Q: The target is a BlaI/MecI/CopY family transcriptional regulator from Thermoprotei: MAPKVRIEETLPTGEKVTITLEGSQVSRARVMQILDMLELMGGGRRGEPEESGRESLKERVWDFIVERYGDGEWFSLKELHRALSEEMPEIRVTTLASYLARFVSEGRLVKKGRKPSTLYRVRAAVAKA

The starting design is a 63-residue minibinder: GKINVPVLPGFTLADIFLEAIYGMKLSKRATDRMMRKYLRYAQREGDTRDIRVVKRAFRRLNN

Modelled complex:
């Protein structure tokens, strides 16, 4: 008798997604990963309606950094601001500088060099191969 | 619409994600956004194999 788990979610597009795990696919880690994935696909609506404008900006910047530089590439504040301005034209350099400092403090980025040549990189634990 | 994803032996999380995404029939821009969200999750979790699978699919969709 093999365990079976069925995970259902109605997405903001109105589509109902049903994910079915059986036997060896059933694990706590796999179920949690699938739930996280479904939350991503729903855009965080269930847990974060109030933050959609302000608190999520820092995380949107993080997402962009991981997408563009998550392979361990070094980047500068100026380079990041230029790249981000194509998708977030109202983002300010001072805002990005603050976020980068906070990402370093949180252990998400590492930095090297000094002003004006400071470079940043996604920390190896996030980018490991 | 309804999207059913039976998880088969050997399926990675990226395989499940891609099956769901393709079933939603999103616009190119919406698909790009969703794949970027998944990549950040995979990077945060440190799952190198899933990162590679999705990056490969992402390149194909954006070419």
């Amino acid at each position: 008798m093999a365990p079976k788990v069925r995970i259902e979610e109605t997405l903001p597009t109105g589509e109902k997604v049903t994910i079915t795990l059986e036997g060896s696919q059933v694990s706590r880690a796999r179920v949690m990963q699938i739930l996280d994935m479904l939350e991503l696909m729903g855009g965080g609506r269930r847990g974060e309606p109030e933050e959609s404008g302000r608190e999520s900006l820092k995380e949107r910047v993080w997402d962009f950094i991981v997408e563009r530089y998550g392979d361990g590439e070094w980047f500068s504040l100026k380079e990041l601001h230029r790249a981000l301005s194509e998708e977030m034209p109202e983002i300010r350099v001072t805002t990005l500088a603050s976020y980068l400092a906070r990402f370093v403090s949180e252990g998400r980025l590492v930095k090297k060099g000094r002003k004006p040549s400071t470079l940043y990189r996604v920390r190896a634990a996030v980018a490991k191969a | 619409g309804k999207i059913n994803v039976p998880v088969l032996p050997g399926f990675t999380l990226a395989d499940i994600f891609l099956e769901a995404i393709y079933g939603m029939k999103l616009s190119k821009r919406a698909t790009d956004r969703m794949m970027r969200k998944y990549l950040r999750y995979a990077q945060r979790e440190g799952d190198t194999r899933d990162i590679r699978v999705v990056k490969r699919a992402f390149r194909r969709l954006n070419n």

Where do they meet?

A: A short binder strand pairs with the target's strand along Lys16, Thr18 and Thr20. The binder's first helix lies against a hydrophobic target patch that includes Ile19, Ile34, Met37 and Met41, while its second reaches target Leu40 and the acidic Asp63 and Glu67. All structures here are computed, and every outcome comes from comparing predicted interfaces, with nothing measured.

Q: Take that binder as the parent sequence. Could p.Lys2Glu/p.Val7Tyr/p.Arg40Trp boost its affinity?

A: No, binding is predicted to fall. Binder Val7, just past the strand, makes a backbone hydrogen bond with target Thr20 and rests against Leu21 and Gln25. Binder Arg40 forms a salt bridge with target Asp63, while binder Lys2 makes little contact. The mutant cannot be placed reliably. Crowding by tyrosine or loss of the charge pair could be responsible.

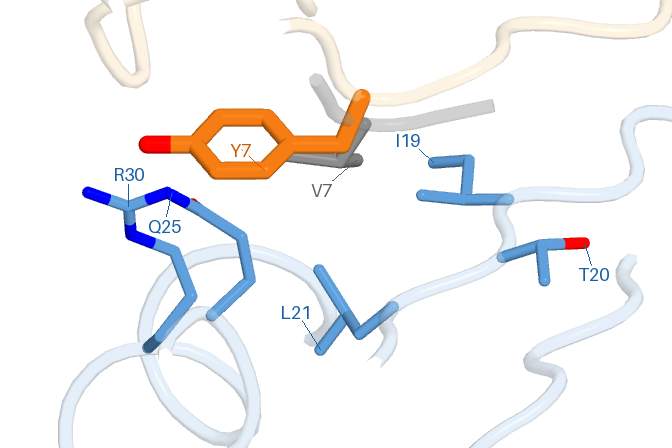
Binder edit p.Val7Tyr is overlaid on the parent pose, with the old side chain gray, the new one orange, and target residues including Thr20, Leu21 and Gln25 blue. These views use one predicted model apiece and draw its polar contacts as dashes; the description keeps to bonds found in a majority of the models.

Q: True or false: p.Asn4Ser/p.Val7Glu/p.Gln43Ile would outperform the parent sequence.

A: False, it is expected to underperform, and its placement is uncertain. Binder Asn4 only grazes target Thr18, and binder Gln43 has no lasting contact. Suspicion therefore falls on putting a charge beside target Leu21, though that edit is not isolated.

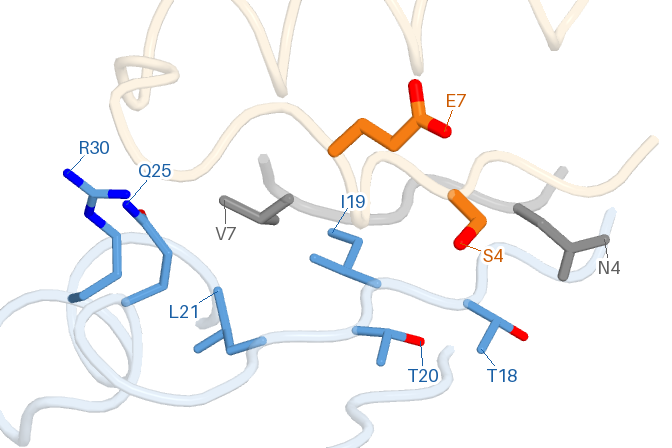
Edits p.Val7Glu and p.Asn4Ser appear near target Thr18, Thr20, Leu21 and Gln25.

Q: Does p.Ile16Arg/p.Met34Arg/p.Arg52Glu leave binding unchanged?

A: No, predicted binding drops sharply, with no dependable pose. Binder Ile16, in the first helix, nestles among target Ile19, Ile34 and Met37, and binder Met34, in the second, meets target Met41. Binder Arg52 makes no stable contact. Burying two charged arginines against that oily surface is a plausible cause.

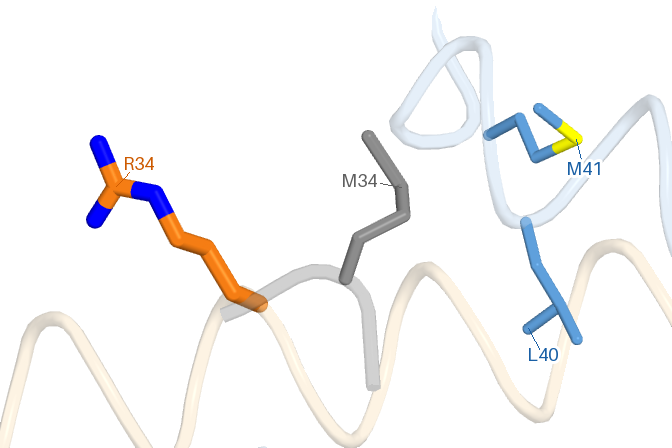
Edit p.Met34Arg is shown beside target Leu40 and Met41.

Q: Could p.Leu13Gln strengthen binding?

A: No, it is predicted to weaken it greatly. Leu13, in the binder's first helix, leans on target Gln33 and Ile34, whereas the mutant finds no convincing position. Glutamine is similar in size but polar, which suggests that this spot needs a hydrophobic side chain.

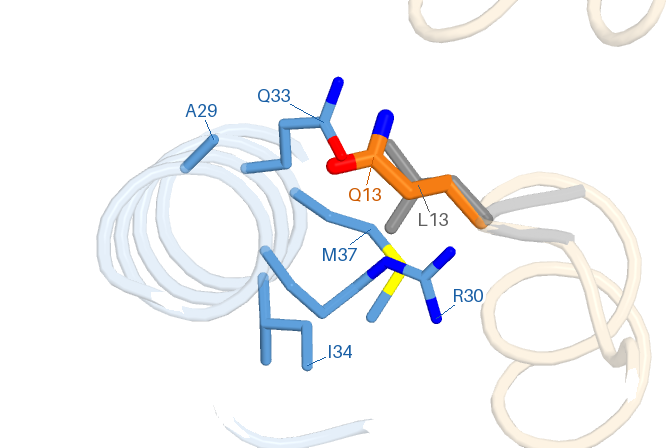
Edit p.Leu13Gln is drawn with target Arg30, Gln33, Ile34 and Met37.

Q: True or false: p.Ala20Val would outperform the parent sequence.

A: True, it is predicted to bind better. Ala20, in the binder's first helix, scarcely reaches target Met41, but valine sits against both Met41 and Val17. Its two extra methyl groups probably fill a gap between the target's helix and strand. This mutant becomes the parent sequence.

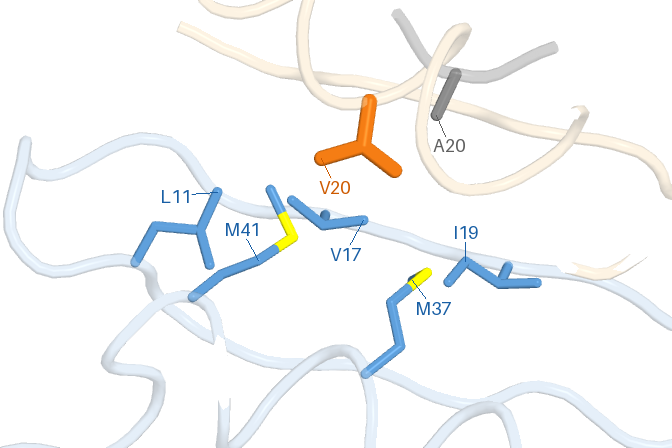
Edit p.Ala20Val is seen among target Val17, Ile19, Met37 and Met41.

Q: Does p.Leu13Arg/p.Met24Gly leave binding unchanged?

A: No, modelled binding falls steeply, and no clear pose emerges. In the parent sequence, Leu13 touches target Gln33, Ile34 and Met37, and binder Met24 touches target Leu11 and Thr13. Arginine brings charge to the hydrophobic patch, while glycine removes a side chain and may loosen the first helix. Either could hurt.

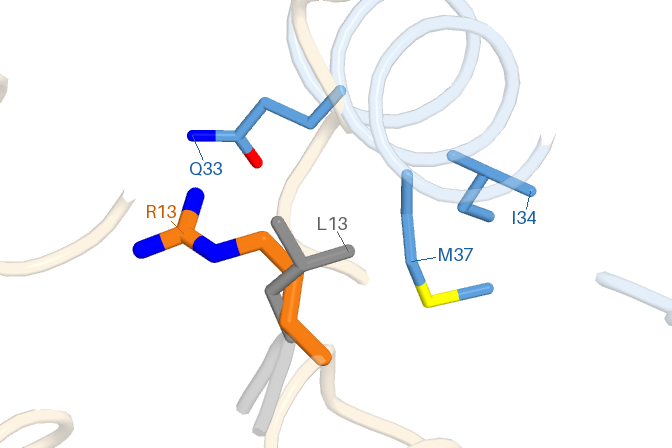
Edit p.Leu13Arg faces target Gln33, Ile34 and Met37.

Q: Could p.Val7Glu/p.Arg33Thr/p.Arg36Lys boost affinity?

A: No, a large loss is predicted, with no trustworthy placement. In the binder's second helix, Arg33 has no steady partner and Arg36 only brushes target Asp63 and Glu67. Every mutant replacing binder Val7 has fared worse, hinting that a small nonpolar residue suits it, although other edits always came along.

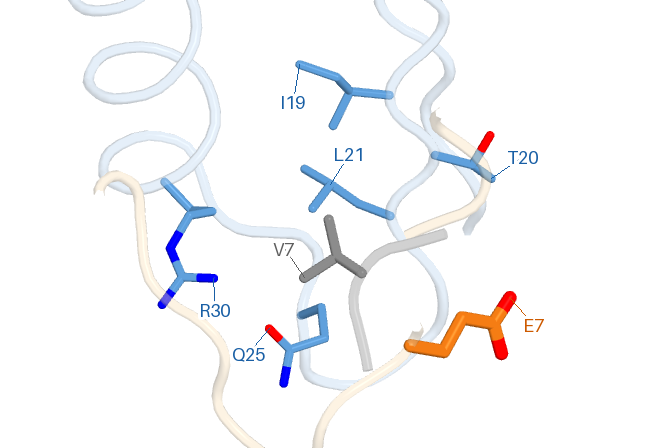
Edit p.Val7Glu lies near target Thr20, Leu21 and Gln25.

Q: True or false: p.Lys2Pro/p.Tyr38Phe/p.Phe58Ile would beat the parent sequence.

A: True, and by a wide predicted margin. The contacts do not explain why. Binder Phe38, in the second helix, meets target Met37 and Leu40 as tyrosine did, binder position 2 still grazes target Lys16, and binder position 58 has no lasting contact. Binder Gly1 even loses a backbone hydrogen bond, and binder Ile21 its packing. Shedding a hydroxyl may suit the nonpolar patch, or proline may stiffen the chain, but no edit can be credited alone. All three carry forward.

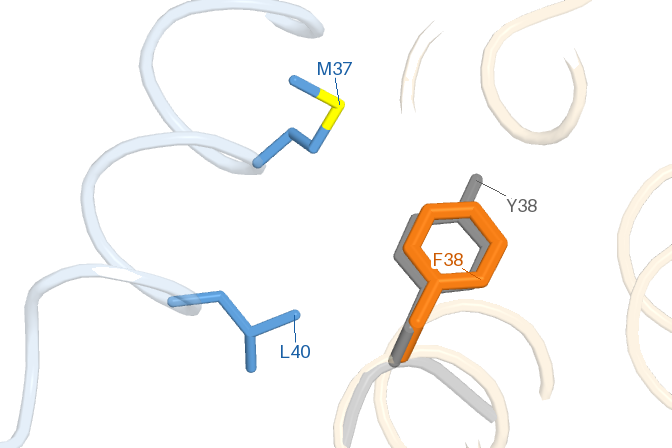
Edit p.Tyr38Phe is shown with target Met37 and Leu40.

Q: Does p.Gly46Met leave binding unchanged?

A: No, predicted binding goes down. Neither residue at this binder loop position holds on to the target, yet the pose shifts: binder Ile21 regains target Met41, and binder Phe38 loses target Leu40. The loop may need glycine's flexibility.

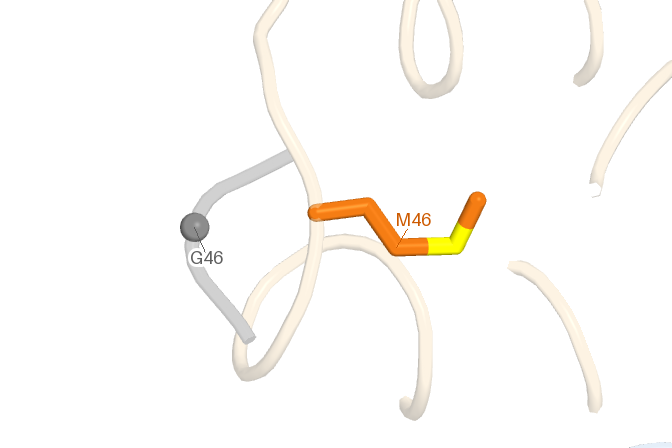
Edit p.Gly46Met is shown with no target residue close enough to draw.

Q: Could p.Ile21Leu/p.Asp47Tyr tighten binding?

A: Yes, it is expected to. In the binder's first helix, Leu21 settles against target Met41, which isoleucine hardly reached. In the binder loop, Tyr47 lies against target Gln33 and hydrogen-bonds to it, where aspartate made only glancing contact. Either gain may help, although binder Met24 loses target Thr13. Both edits join the parent sequence.

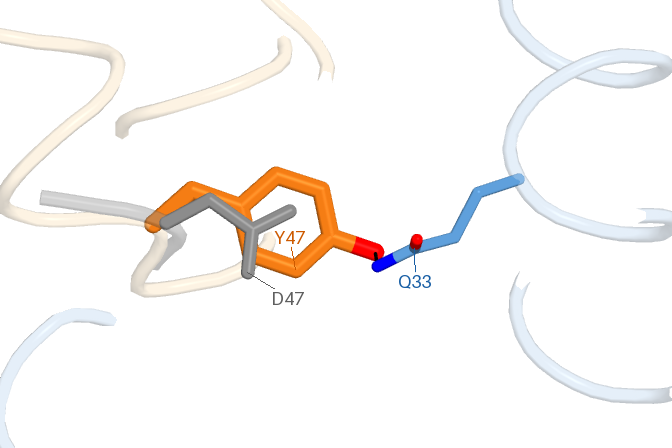
Edit p.Asp47Tyr appears beside target Gln33.

Q: True or false: p.Val5Tyr/p.Ile16Val/p.Met34Tyr would outperform the parent sequence.

A: False, it is predicted to do far worse, with no settled pose. Binder Val5 pairs through its backbone with target Thr18 and Thr20, while binder Ile16 and Met34 cover the hydrophobic patch. The tyrosines may crowd the interface, and the shorter valine may leave a cavity.

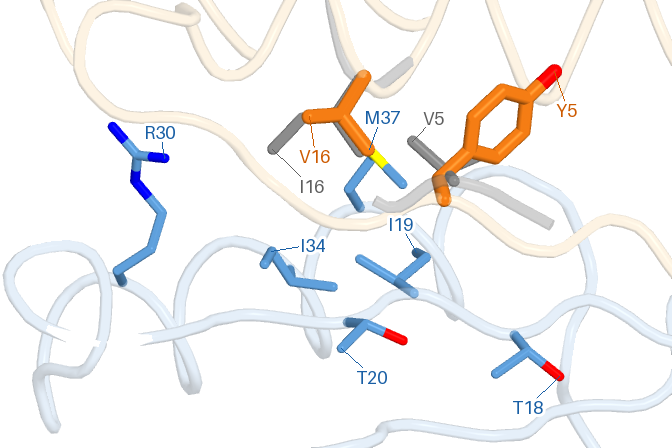
Edits p.Ile16Val and p.Val5Tyr are drawn with target Thr18, Ile19, Thr20, Ile34 and Met37.

Q: Does p.Asn4Gln leave binding unchanged?

A: Yes, predicted binding is about the same. Both amides merely skim target Thr18 from the binder's strand, so the extra length seems to matter little. The parent sequence stays.

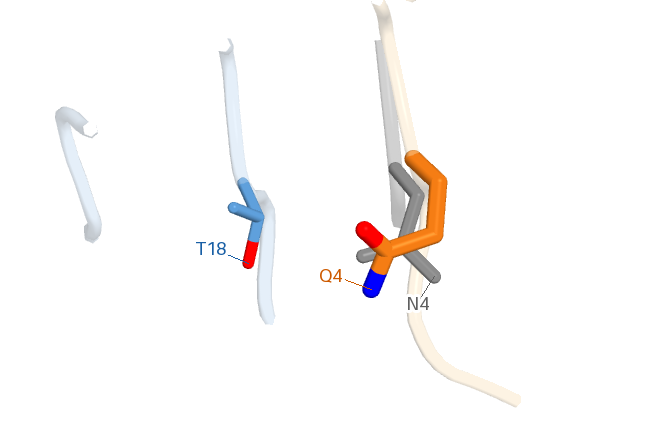
Edit p.Asn4Gln sits next to target Thr18.

Q: Could p.Asn4His/p.Phe11Met boost affinity?

A: No, it is expected to stay roughly level. Binder His4 still skims target Thr18, and binder loop residue 11 keeps its hydrogen bond to target Arg30, presumably because it uses the backbone. The pose shifts, bringing binder Gly1 to target Glu15 and binder Arg29 to target Phe64 and Glu67, without net benefit. Neither edit is kept.

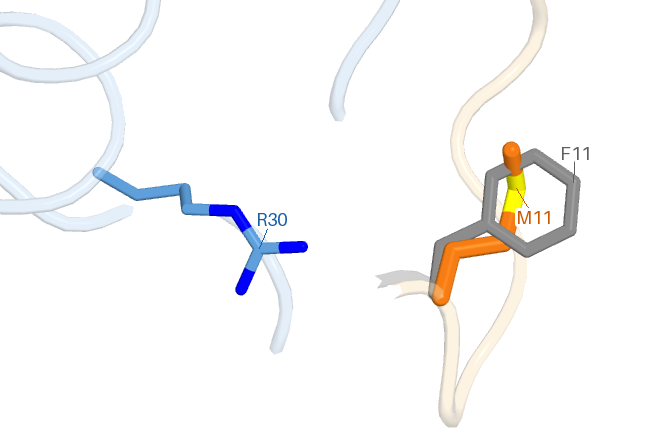
Edit p.Phe11Met is shown by target Arg30.

Q: True or false: p.Val5Lys would improve on the parent sequence.

A: False, its computed binding is much weaker. The backbone bonds to target Thr18 and Thr20 survive, and binder Asn4 gains a hydrogen bond to target Thr18, but binder Ile3 loses target Glu15. These small changes hardly explain the drop. The cost may lie in placing a charge near target Ile19.

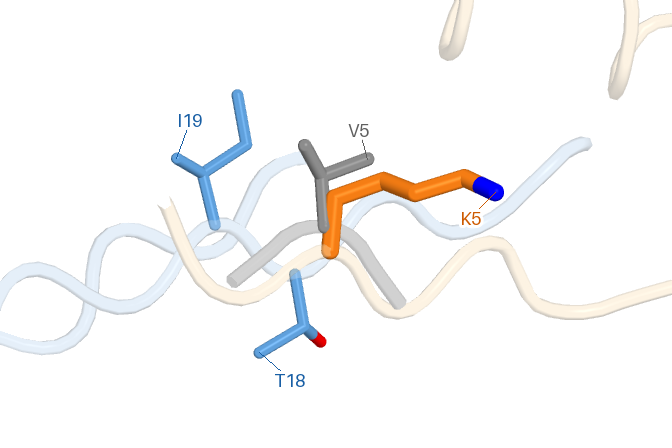
Edit p.Val5Lys is seen with target Thr18 and Ile19.

Q: Does p.Pro6His/p.Leu39Pro/p.Ile58His leave binding unchanged?

A: No, it is predicted to fall a long way. His6 in the binder's strand gains packing against target Thr20, but binder position 39 loses target Val66, and binder position 58 its faint touch on target Glu67. Binder Leu13, Ile16 and Lys37 also lose contacts. Proline may distort the second helix and disturb the wider interface, though it is not tested alone.

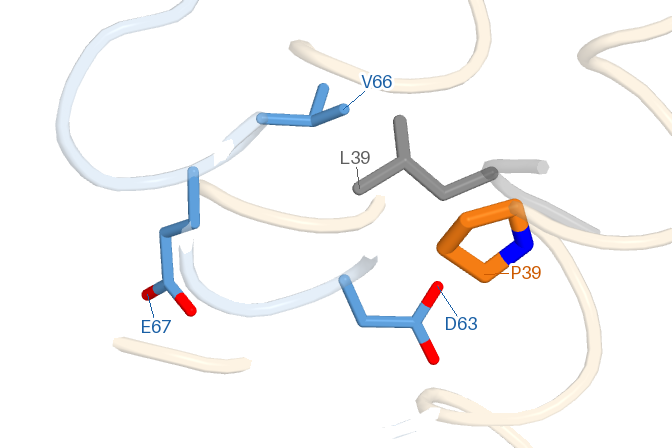
Edit p.Leu39Pro appears with target Asp63, Val66 and Glu67.

Q: Could p.Pro6Ile/p.Pro9Tyr/p.Arg33Leu strengthen binding?

A: No, much weaker binding is predicted, and the pose is unresolved. In the current parent sequence, Arg33 forms a salt bridge with target Glu50, which leucine cannot make. The binder's two prolines only brush target Thr20 and Gln25, but may hold its strand and loop in shape.

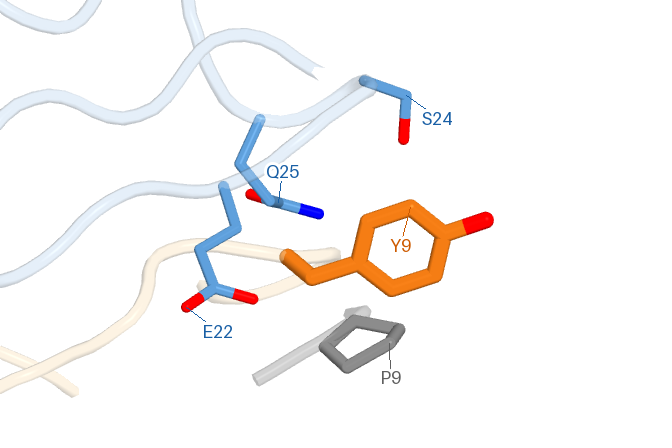
Edit p.Pro9Tyr lies near target Glu22, Ser24 and Gln25.

Q: Which design ranks highest overall?

A: The one carrying p.Lys2Pro/p.Ala20Val/p.Ile21Leu/p.Tyr38Phe/p.Asp47Tyr/p.Phe58Ile. Its interface is modelled with confidence, and it is predicted to bind far better than the start.

Its sequence is: GPINVPVLPGFTLADIFLEVLYGMKLSKRATDRMMRKFLRYAQREGYTRDIRVVKRAIRRLNN

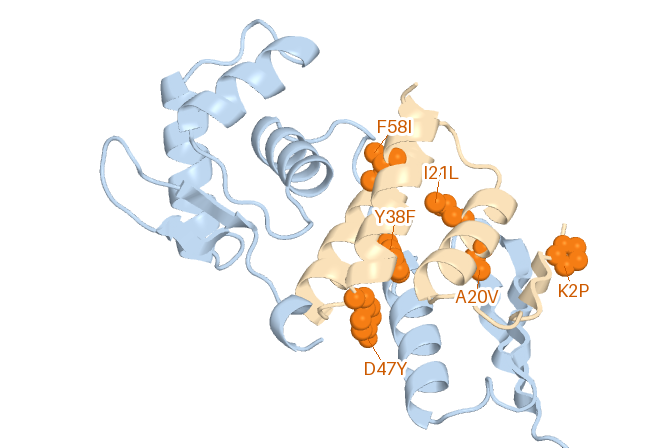
The whole complex shows the target in pale blue and the binder in pale orange, with side chains that differ from the start as orange spheres.

Q: What does this target want from a binder?

A: The predictions favor a paired strand beside a close-fitting hydrophobic face. Binder Ile3, Val5 and Val7 supply backbone hydrogen bonds and compact nonpolar side chains. Binder Leu13, Ile16, Phe17, Val20, Leu21, Met34 and Phe38 cover the patch around target Ile34, Met37 and Met41, with valine preferred to alanine at binder position 20. At the rim, the best model pairs binder Arg33 and Arg40 with target Glu50 and Asp63, and binder Tyr47 with target Gln33.

On the binder, positions 4 and 11 tolerate the changes tried. Single edits argue against a polar residue at 13, lysine at 5 and methionine in place of Gly46. Combined edits suggest, less firmly, avoiding charge or bulk at 7, charge at 16 and 34, and proline within the second helix.